Researcher: The target is a type II toxin-antitoxin system RelE/ParE family toxin from an unclassified Flavobacterium.

Target sequence: MKIKFSKIAQLEYEEIIYYLYDNFGKEKATKFSDLLKQNLKQVKQFPESFSFFQNTDKRKFMVNPYITVIYYVNKDLECVEILNFWFNRSNPEVLLQHL

Starting nanobody, numbered sequentially: QVQLQESGGGLVQAGGSLRLSCAASGRTSSIDNMGWFRQAPGKEREFVAAIDRTRIVTNYADSVKGRFTISRDNAKNTVYLQMNSLKPEDTAVYYCAAAREIGDDSDYQYWGQGTQVTVSS

This is the structural model for those sequences.
């Protein structure tokens, strides 16, 4: 299957990269990108391997303990649609270090 | 729909430096990842370096880390490879490559014609 980012998801990804670079440096930003790419490789091969987001037809996976990706499997287009990035709010101080 | 043109190759002494450039033209707004690969005679093409649209995320092959630096000018749609402390084993044809989408496999869809780099001892 192909991976496609929604316009919002693309902007959220870039904002996360800029934020990580500005606050924690290039290594942290690159690590986040590498972890995301590992997850996307799994989703591309096994699109239905991750749990559903709440009671929706959307699925989710965590890139790290602080960032969750919401996606949709569009079987008609043979495409995994990356819809949003959002961060977990359980520990804001640790989250800022790991974003 | 995207054309890549490399420049900056040539002959250089071991320990020297070269800067490669790759200009992209055509439908460049869809390009996310740009990078460099190289192929020595009788060897498989190997990854050298890549940089994304943010210009922050970079990746390097272990063999060039610390010696080579990739950078990108999005306004000119051009990617650069600064090669320092060159060694004879860096001798190869260097290819520019580009990919359209974030995280869409390891396939680069666009390739340049290549530029020869020769490092003499």
């Amino acid at each position: 299957m192909k991976i496609k980012f929604s316009k919002i998801a693309q902007l959220e990804y870039e904002e996360i990269i800029y934020y990580l670079y500005d606050n924690f440096g290039k290594e942290k930003a690159t690590k986040f990108s590498d972890l995301l790419k590992q997850n996307l490789k799994q989703v591309k091969q096994f699109p239905e391997s991750f749990s559903f987001f709440q009671n929706t037809d959307k699925r989710k996976f965590m890139v790290n303990p602080y960032i969750t990706v919401i996606y949709y499997v569009n079987k008609d287009l043979e495409c995994v649609e990356i819809l949003n990035f959002w961060f977990n709010r359980s520990n804001p101080e640790v989250l800022l270090q790991h974003l | 729909q995207v054309q890549l043109q490399e420049s900056g190759g040539g002959l250089v002494q071991a320990g020297g430096s070269l800067r490669l450039s790759c200009a992209a033209s055509g439908r460049t707004s869809s390009i996310d990842n740009m990078g460099w690969f190289r192929q020595a005679p009788g060897k498989e093409r190997e990854f050298v370096a890549a940089i994304d649209r943010t210009r922050i995320v970079t990746n390097y092959a272990d063999s060039v880390k610390g010696r080579f630096t990739i950078s990108r000018d999005n306004a000119k749609n051009t990617v650069y490879l600064q090669m320092n402390s060159l060694k004879p084993e860096d001798t190869a044809v260097y290819y520019c490559a580009a990919a359209r989408e974030i995280g869409d496999d390891s396939d680069y869809q666009y390739w340049g014609q290549g530029t020869q780099v020769t490092v003499s001892s």

Modeller: All structures and binding effects here are model predictions, so experiments could show something different.

Researcher: The first round is G103V in the binder's CDR3, where glycine only grazes the target's I3 and L40. What happens?

Modeller: Predicted affinity increases, and this design becomes the parent for subsequent substitutions. V103 just brushes the target's K37, while binder R53 gains a salt bridge to target E14. Valine adds little direct contact, so it may help by restricting a flexible loop.

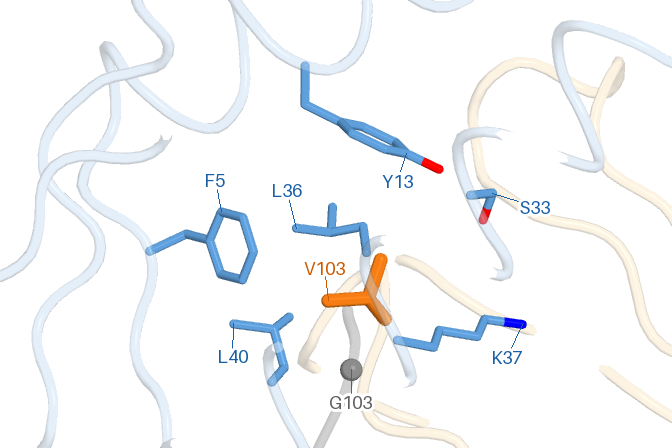
G103V near target Y13, K37 and L40, with the old side chain gray, the new one orange and target residues blue. Throughout, dashed lines are the polar contacts of just the one model drawn; the text counts only contacts that most of the models share.

Researcher: What about D52N with R53S in CDR2? D52 hydrogen-bonds to the target's Y13, and R53 makes that salt bridge.

Modeller: There is a large decrease in predicted affinity, so we keep the parent. No reliable binding arrangement emerges. Serine cannot replace arginine's charge, and asparagine may accept the hydrogen bond less well, but their effects cannot be separated.

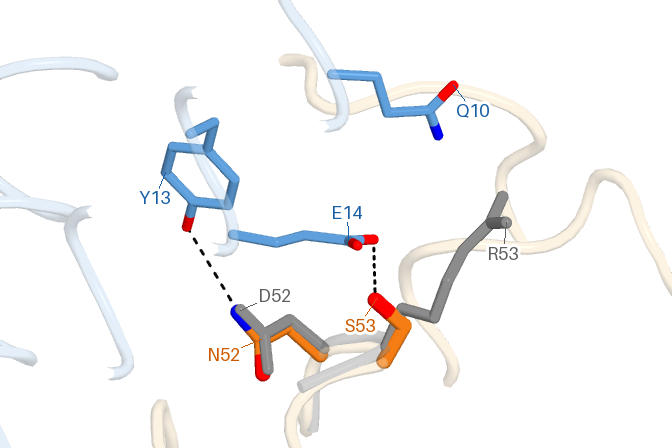
D52N and R53S beside target Q10, Y13 and E14.

Researcher: Next are T54S and V103S. In CDR2, T54 rests against the target's E14, I17 and Y18, while V103 skims its K37.

Modeller: Predicted affinity decreases sharply, the complex is uncertain, and neither substitution stays. Both replace a branched side chain with a smaller one, which could reduce packing and loosen the loops.

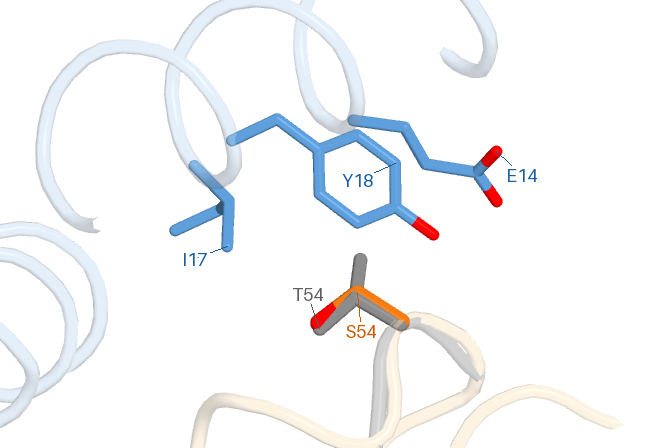
T54S with target E14, I17 and Y18.

Researcher: And I56T alone? This CDR2 isoleucine lies against I17, Y18 and Y21 on a target helix.

Modeller: That one substitution greatly decreases predicted affinity and is discarded. The nanobody has no convincing placement. Threonine is shorter and polar, so the patch probably needs a larger hydrophobic partner.

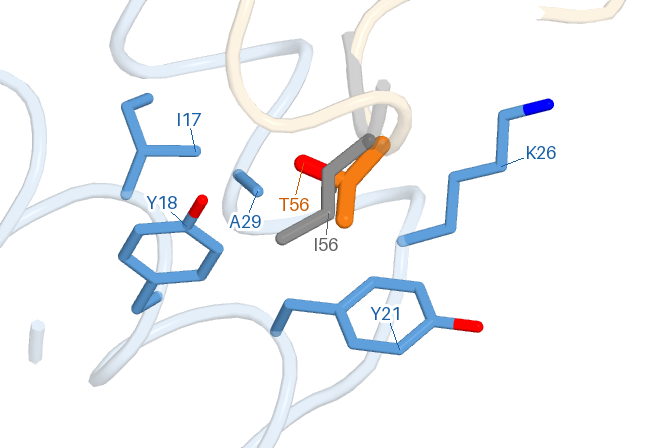
I56T among target I17, Y18 and Y21.

Researcher: Suppose we combine D52F and T58D in CDR2. D52 bonds to the target's Y13, and T58 both touches and hydrogen-bonds to its K26.

Modeller: The parent stays, because predicted affinity decreases steeply. The binding geometry is unresolved. Phenylalanine adds bulk and cannot make aspartate's hydrogen bond. An aspartate at 58 might suit a nearby lysine, but this pair cannot tell us whether it does.

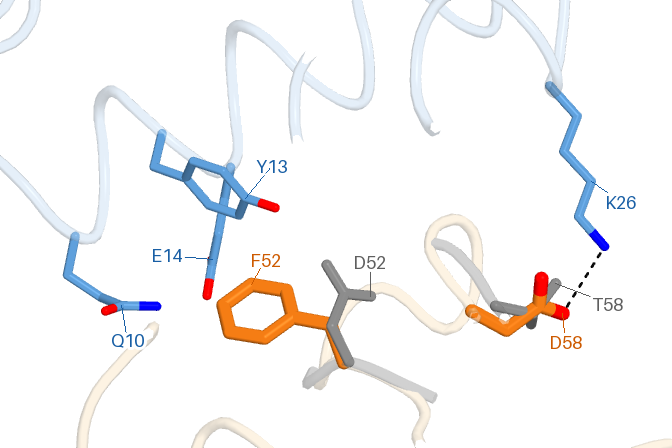
D52F and T58D with target Y13, E14 and K26.

Researcher: How do T54Q and D104I fare? T54 contacts the target's E14, I17 and Y18, while D104 in CDR3 has no stable partner in this parent.

Modeller: They decrease predicted affinity and are set aside. Q54 touches the target's E14 and I17 and hydrogen-bonds to the E14 backbone, but loses Y18. I104 meets target I3, L40 and K41, while binder T58 stops packing against target K26. The new contacts apparently fail to repay what CDR2 gives up.

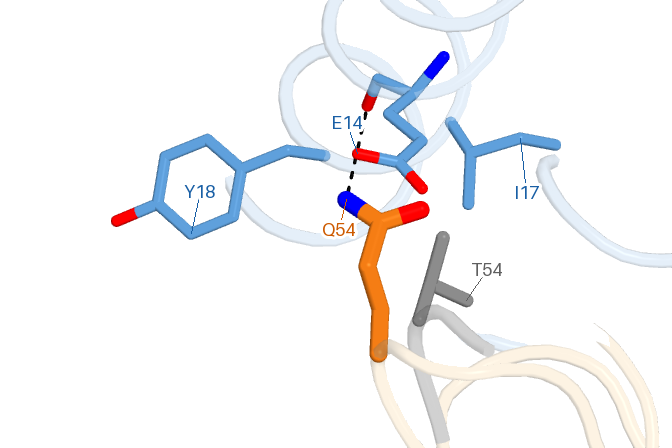
T54Q beside target E14, I17 and Y18.

Researcher: What does D105S do? That CDR3 aspartate also lacks a lasting target contact.

Modeller: Predicted affinity is essentially unchanged, and the parent keeps D105. Serine finds no consistent partner either, suggesting that this charge contributes little here.

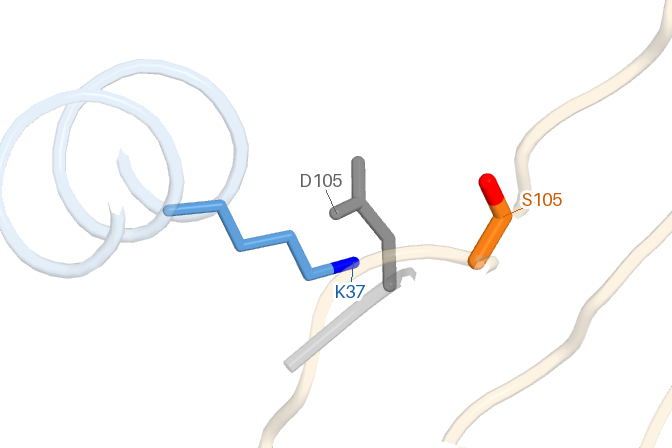
D105S with target K37.

Researcher: Now take T54S with D105E. T54 sits on the target's E14, I17 and Y18, and D105 holds nothing steadily.

Modeller: Predicted affinity decreases greatly, so both are dropped. S54 retains only the target's Y18, and E105 remains unengaged. Losing threonine's methyl group is the likelier cause, since position 105 tolerates serine, although glutamate there is untested alone.

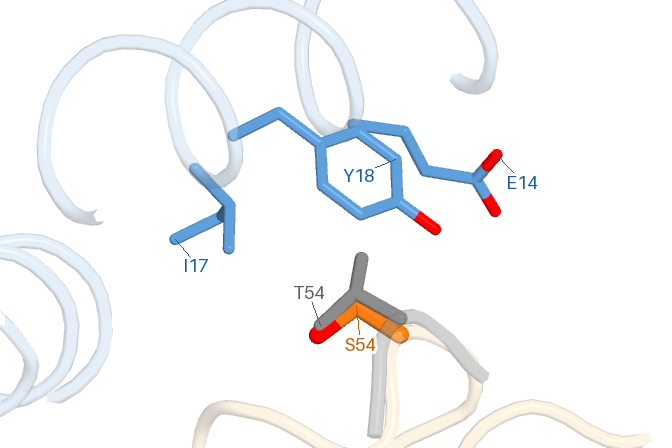
T54S against target E14, I17 and Y18.

Researcher: What about E101D and V103T in CDR3? E101 touches the target's I3 and hydrogen-bonds to its F5 backbone, while V103 brushes its K37.

Modeller: A decrease in predicted affinity leaves the parent in place. D101 keeps the backbone bond and now lies against target K4 and F5. T103 still grazes target K37, and binder T58 loses its packing on target K26. These modest shifts offer no clear explanation.

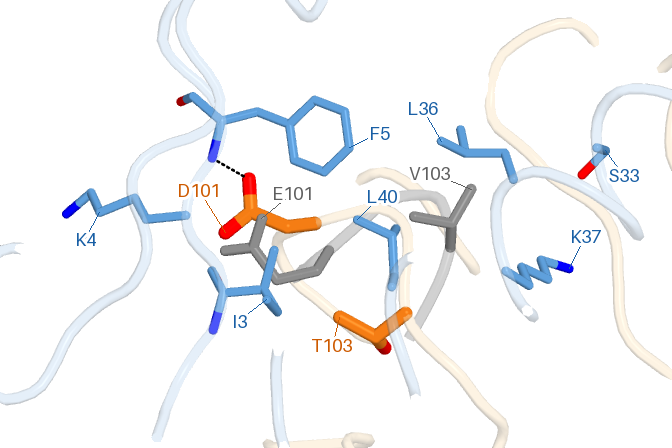
E101D and V103T near target I3, K4, F5 and K37.

Researcher: Consider T58L with V103N. T58 touches and hydrogen-bonds to the target's K26, and V103 lightly meets its K37.

Modeller: This pair decreases predicted affinity and is not retained. L58 only skims target K26 and T30, and N103 skims K37. Binder D105 gains a salt bridge to that K37, but this may not offset losing the threonine hydrogen bond or valine's branched shape.

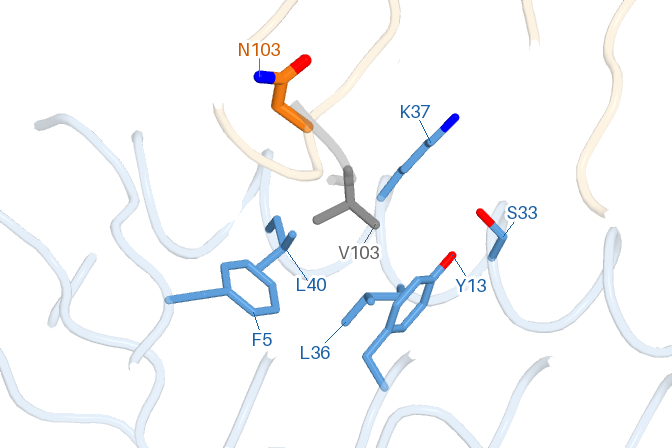
V103N with target S33, L36, K37 and L40.

Researcher: Next come D32N and E101Y. In CDR1, D32 hydrogen-bonds to the target's Q10 but sits near its negatively charged E14. E101 contacts target I3 and bonds to the F5 backbone.

Modeller: Predicted affinity increases, giving us a new parent. N32 only lightly touches target Q10 and E14. Y101 rests on target K4 and F5 without the backbone bond, and binder V103 now packs against target I3. Relief of charge repulsion, aromatic packing, or both could outweigh the lost hydrogen bonds.

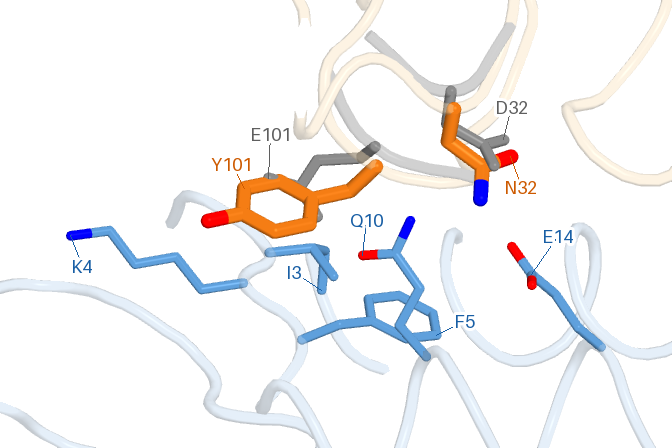
D32N and E101Y beside target K4, F5, Q10 and E14.

Researcher: On that parent, what follows from D52M and R53D? D52 still bonds to the target's Y13, and R53 pairs with its E14.

Modeller: Predicted affinity decreases drastically, and both are rejected. There is no trustworthy complex to inspect. Methionine is a poor hydrogen-bond partner, and aspartate at 53 would plausibly turn attraction to target E14 into repulsion.

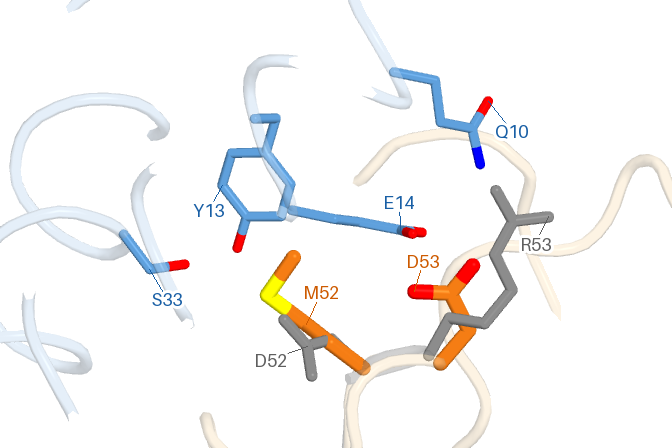
D52M and R53D, overlaid on the earlier design's pose, with target Q10, Y13 and E14.

Researcher: And T54S with Y101E? T54 contacts the target's E14, I17 and Y18, and Y101 covers its K4 and F5.

Modeller: The decrease in predicted affinity is large, so the parent stands. S54 again holds only target Y18. E101 touches target I3, K4 and F5 and recovers the F5 backbone bond, while binder V103 loses target I3. Thinner packing in both loops may outweigh the restored bond.

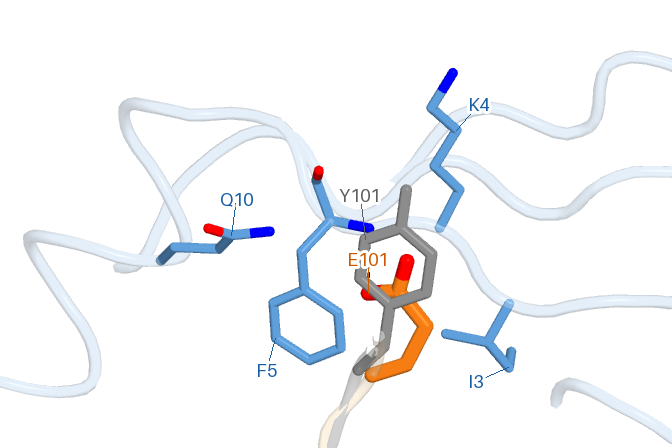
Y101E near target I3, K4 and F5.

Researcher: This round pairs R100H and I102V in CDR3. R100 grazes the target's Q10, whereas I102 sits against its F5, Y13 and K37.

Modeller: Together they increase predicted affinity and are carried forward. H100 merely brushes target I3, and V102 target K37. Binder N32 now touches and hydrogen-bonds to target Q10, and binder Y101 trades target K4 for K37. Binder N59 loses a hydrogen bond to target K37, and binder V103 leaves target I3. The substituted residues' own contacts don't explain the gain, which may come from the loops settling differently.

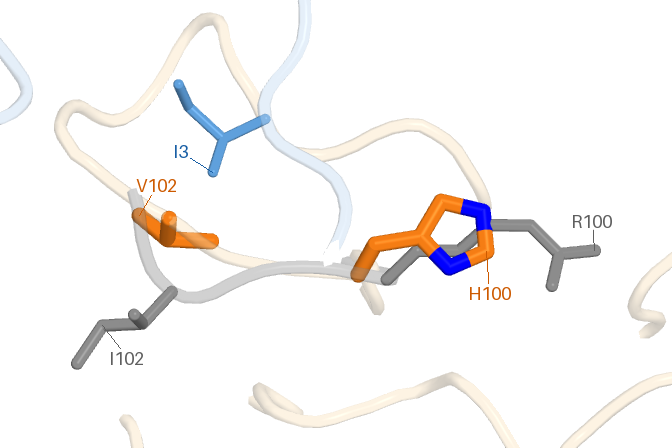
R100H and I102V near target I3, with the old binder overlaid on the new pose.

Researcher: What about V57I and Y101W? V57 in CDR2 contacts the target's I17 and S33, and Y101 now touches its I3, F5, K37 and L40.

Modeller: Predicted affinity increases, and this becomes the parent. I57 keeps both contacts and adds target A29. W101 lies against target F5, Q10, Y13, L36 and L40 and hydrogen-bonds to Q10. Binder H100 now packs against target K4 and F5 and bonds to the F5 backbone. Tryptophan's broad ring seems suited to this largely hydrophobic site between strand and helices, though isoleucine may share the credit.

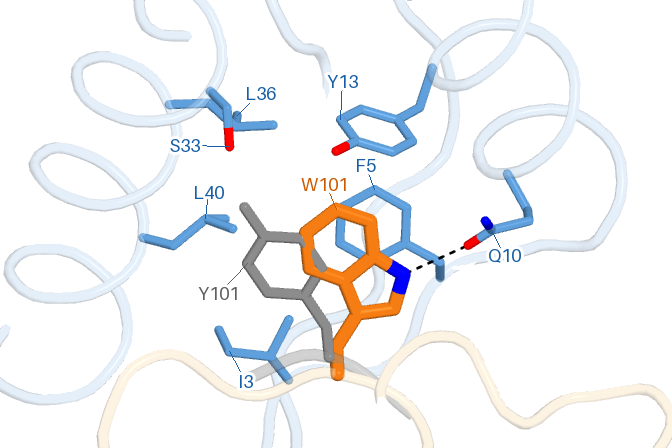
Y101W among target F5, Q10, Y13, L36 and L40.

Researcher: How about I56E with V102I? I56 covers the target's I17, Y18 and Y21, and V102 only grazes its K37.

Modeller: They produce a steep decrease in predicted affinity, so neither is kept. No dependable docking arrangement appears. A charge on that hydrophobic patch is probably costly, consistent with I56T, although the restored I102 could also crowd W101.

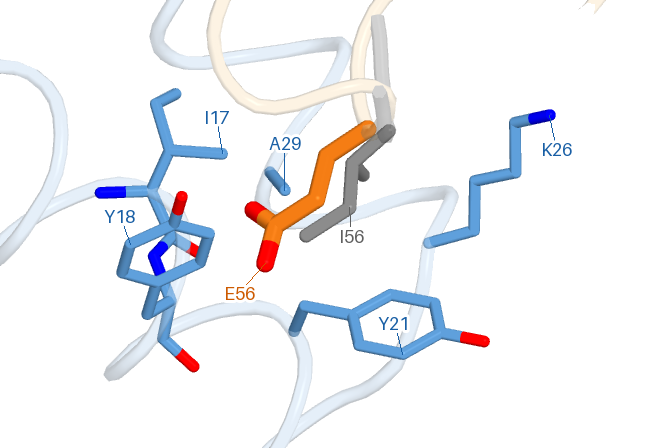
I56E, overlaid on the earlier design's pose, with target I17, Y18 and Y21.

Researcher: And T54S with W101E? T54 meets the target's E14, I17 and Y18. W101 contacts its F5, Y13, L36 and L40 and both touches and bonds to Q10.

Modeller: Predicted affinity decreases sharply, and the parent is unchanged. S54 keeps target I17 and Y18 but loses E14. E101 reaches only target I3 and F5, and binder H100 loses both its packing and its backbone bond with F5. Glutamate probably cannot fill the ring's space, but every design with T54S fares poorly, so the cause may be shared.

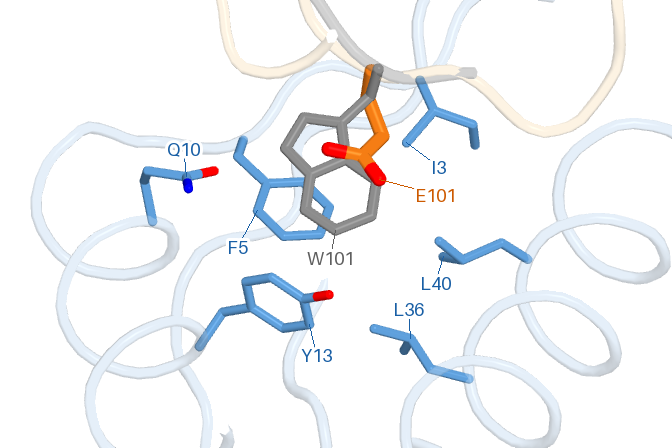
W101E with target F5, Q10, Y13, L36 and L40.

Researcher: Which design is best overall?

Modeller: The one from the V57I and Y101W round. Relative to the start, it carries D32N, V57I, R100H, E101W, I102V and G103V. Its predicted affinity is greatly increased, and its interface is modelled with confidence.

Final sequence: QVQLQESGGGLVQAGGSLRLSCAASGRTSSINNMGWFRQAPGKEREFVAAIDRTRIITNYADSVKGRFTISRDNAKNTVYLQMNSLKPEDTAVYYCAAAHWVVDDSDYQYWGQGTQVTVSS

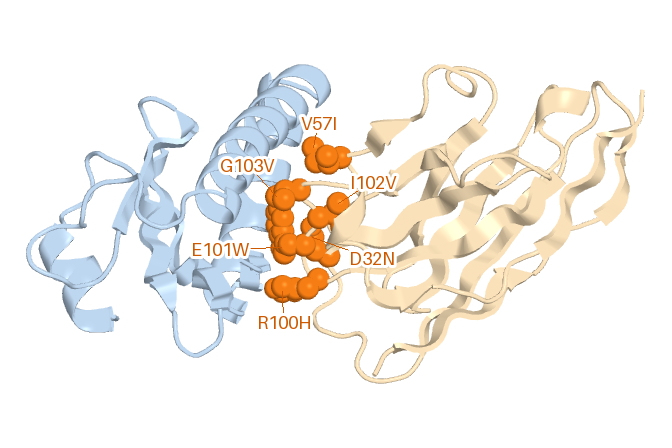
The whole final complex, with the target pale blue, the binder pale orange and side chains that differ from the start as orange spheres.

Researcher: What does this target want from a binder?

Modeller: In CDR2, the predictions favor threonine at 54 and isoleucines at 56 and 57 over the helical surface around target I17, Y18, Y21 and A29. Around these, they favor D52 bonding to target Y13, R53 pairing with target E14, and T58 bonding to target K26. In CDR1, neutral N32 suits target Q10 without placing a negative charge beside E14.

In CDR3, they favor a large aromatic at 101 against target F5, Y13, L36 and L40, with H100 bonding to the target's F5 backbone and valines at 102 and 103. In the final model, V103 contacts target K37, L40, K41 and K44, and binder D104 and D107 form salt bridges with that K44.

The predictions argue against polar or charged residues at binder 56, serine or glutamine at 54, acids at 101, polar replacements at 103, and disrupting D52, R53 or T58. Only the preferences for isoleucine over threonine at 56 and valine over glycine at 103 rest on single substitutions, so the others are less certain.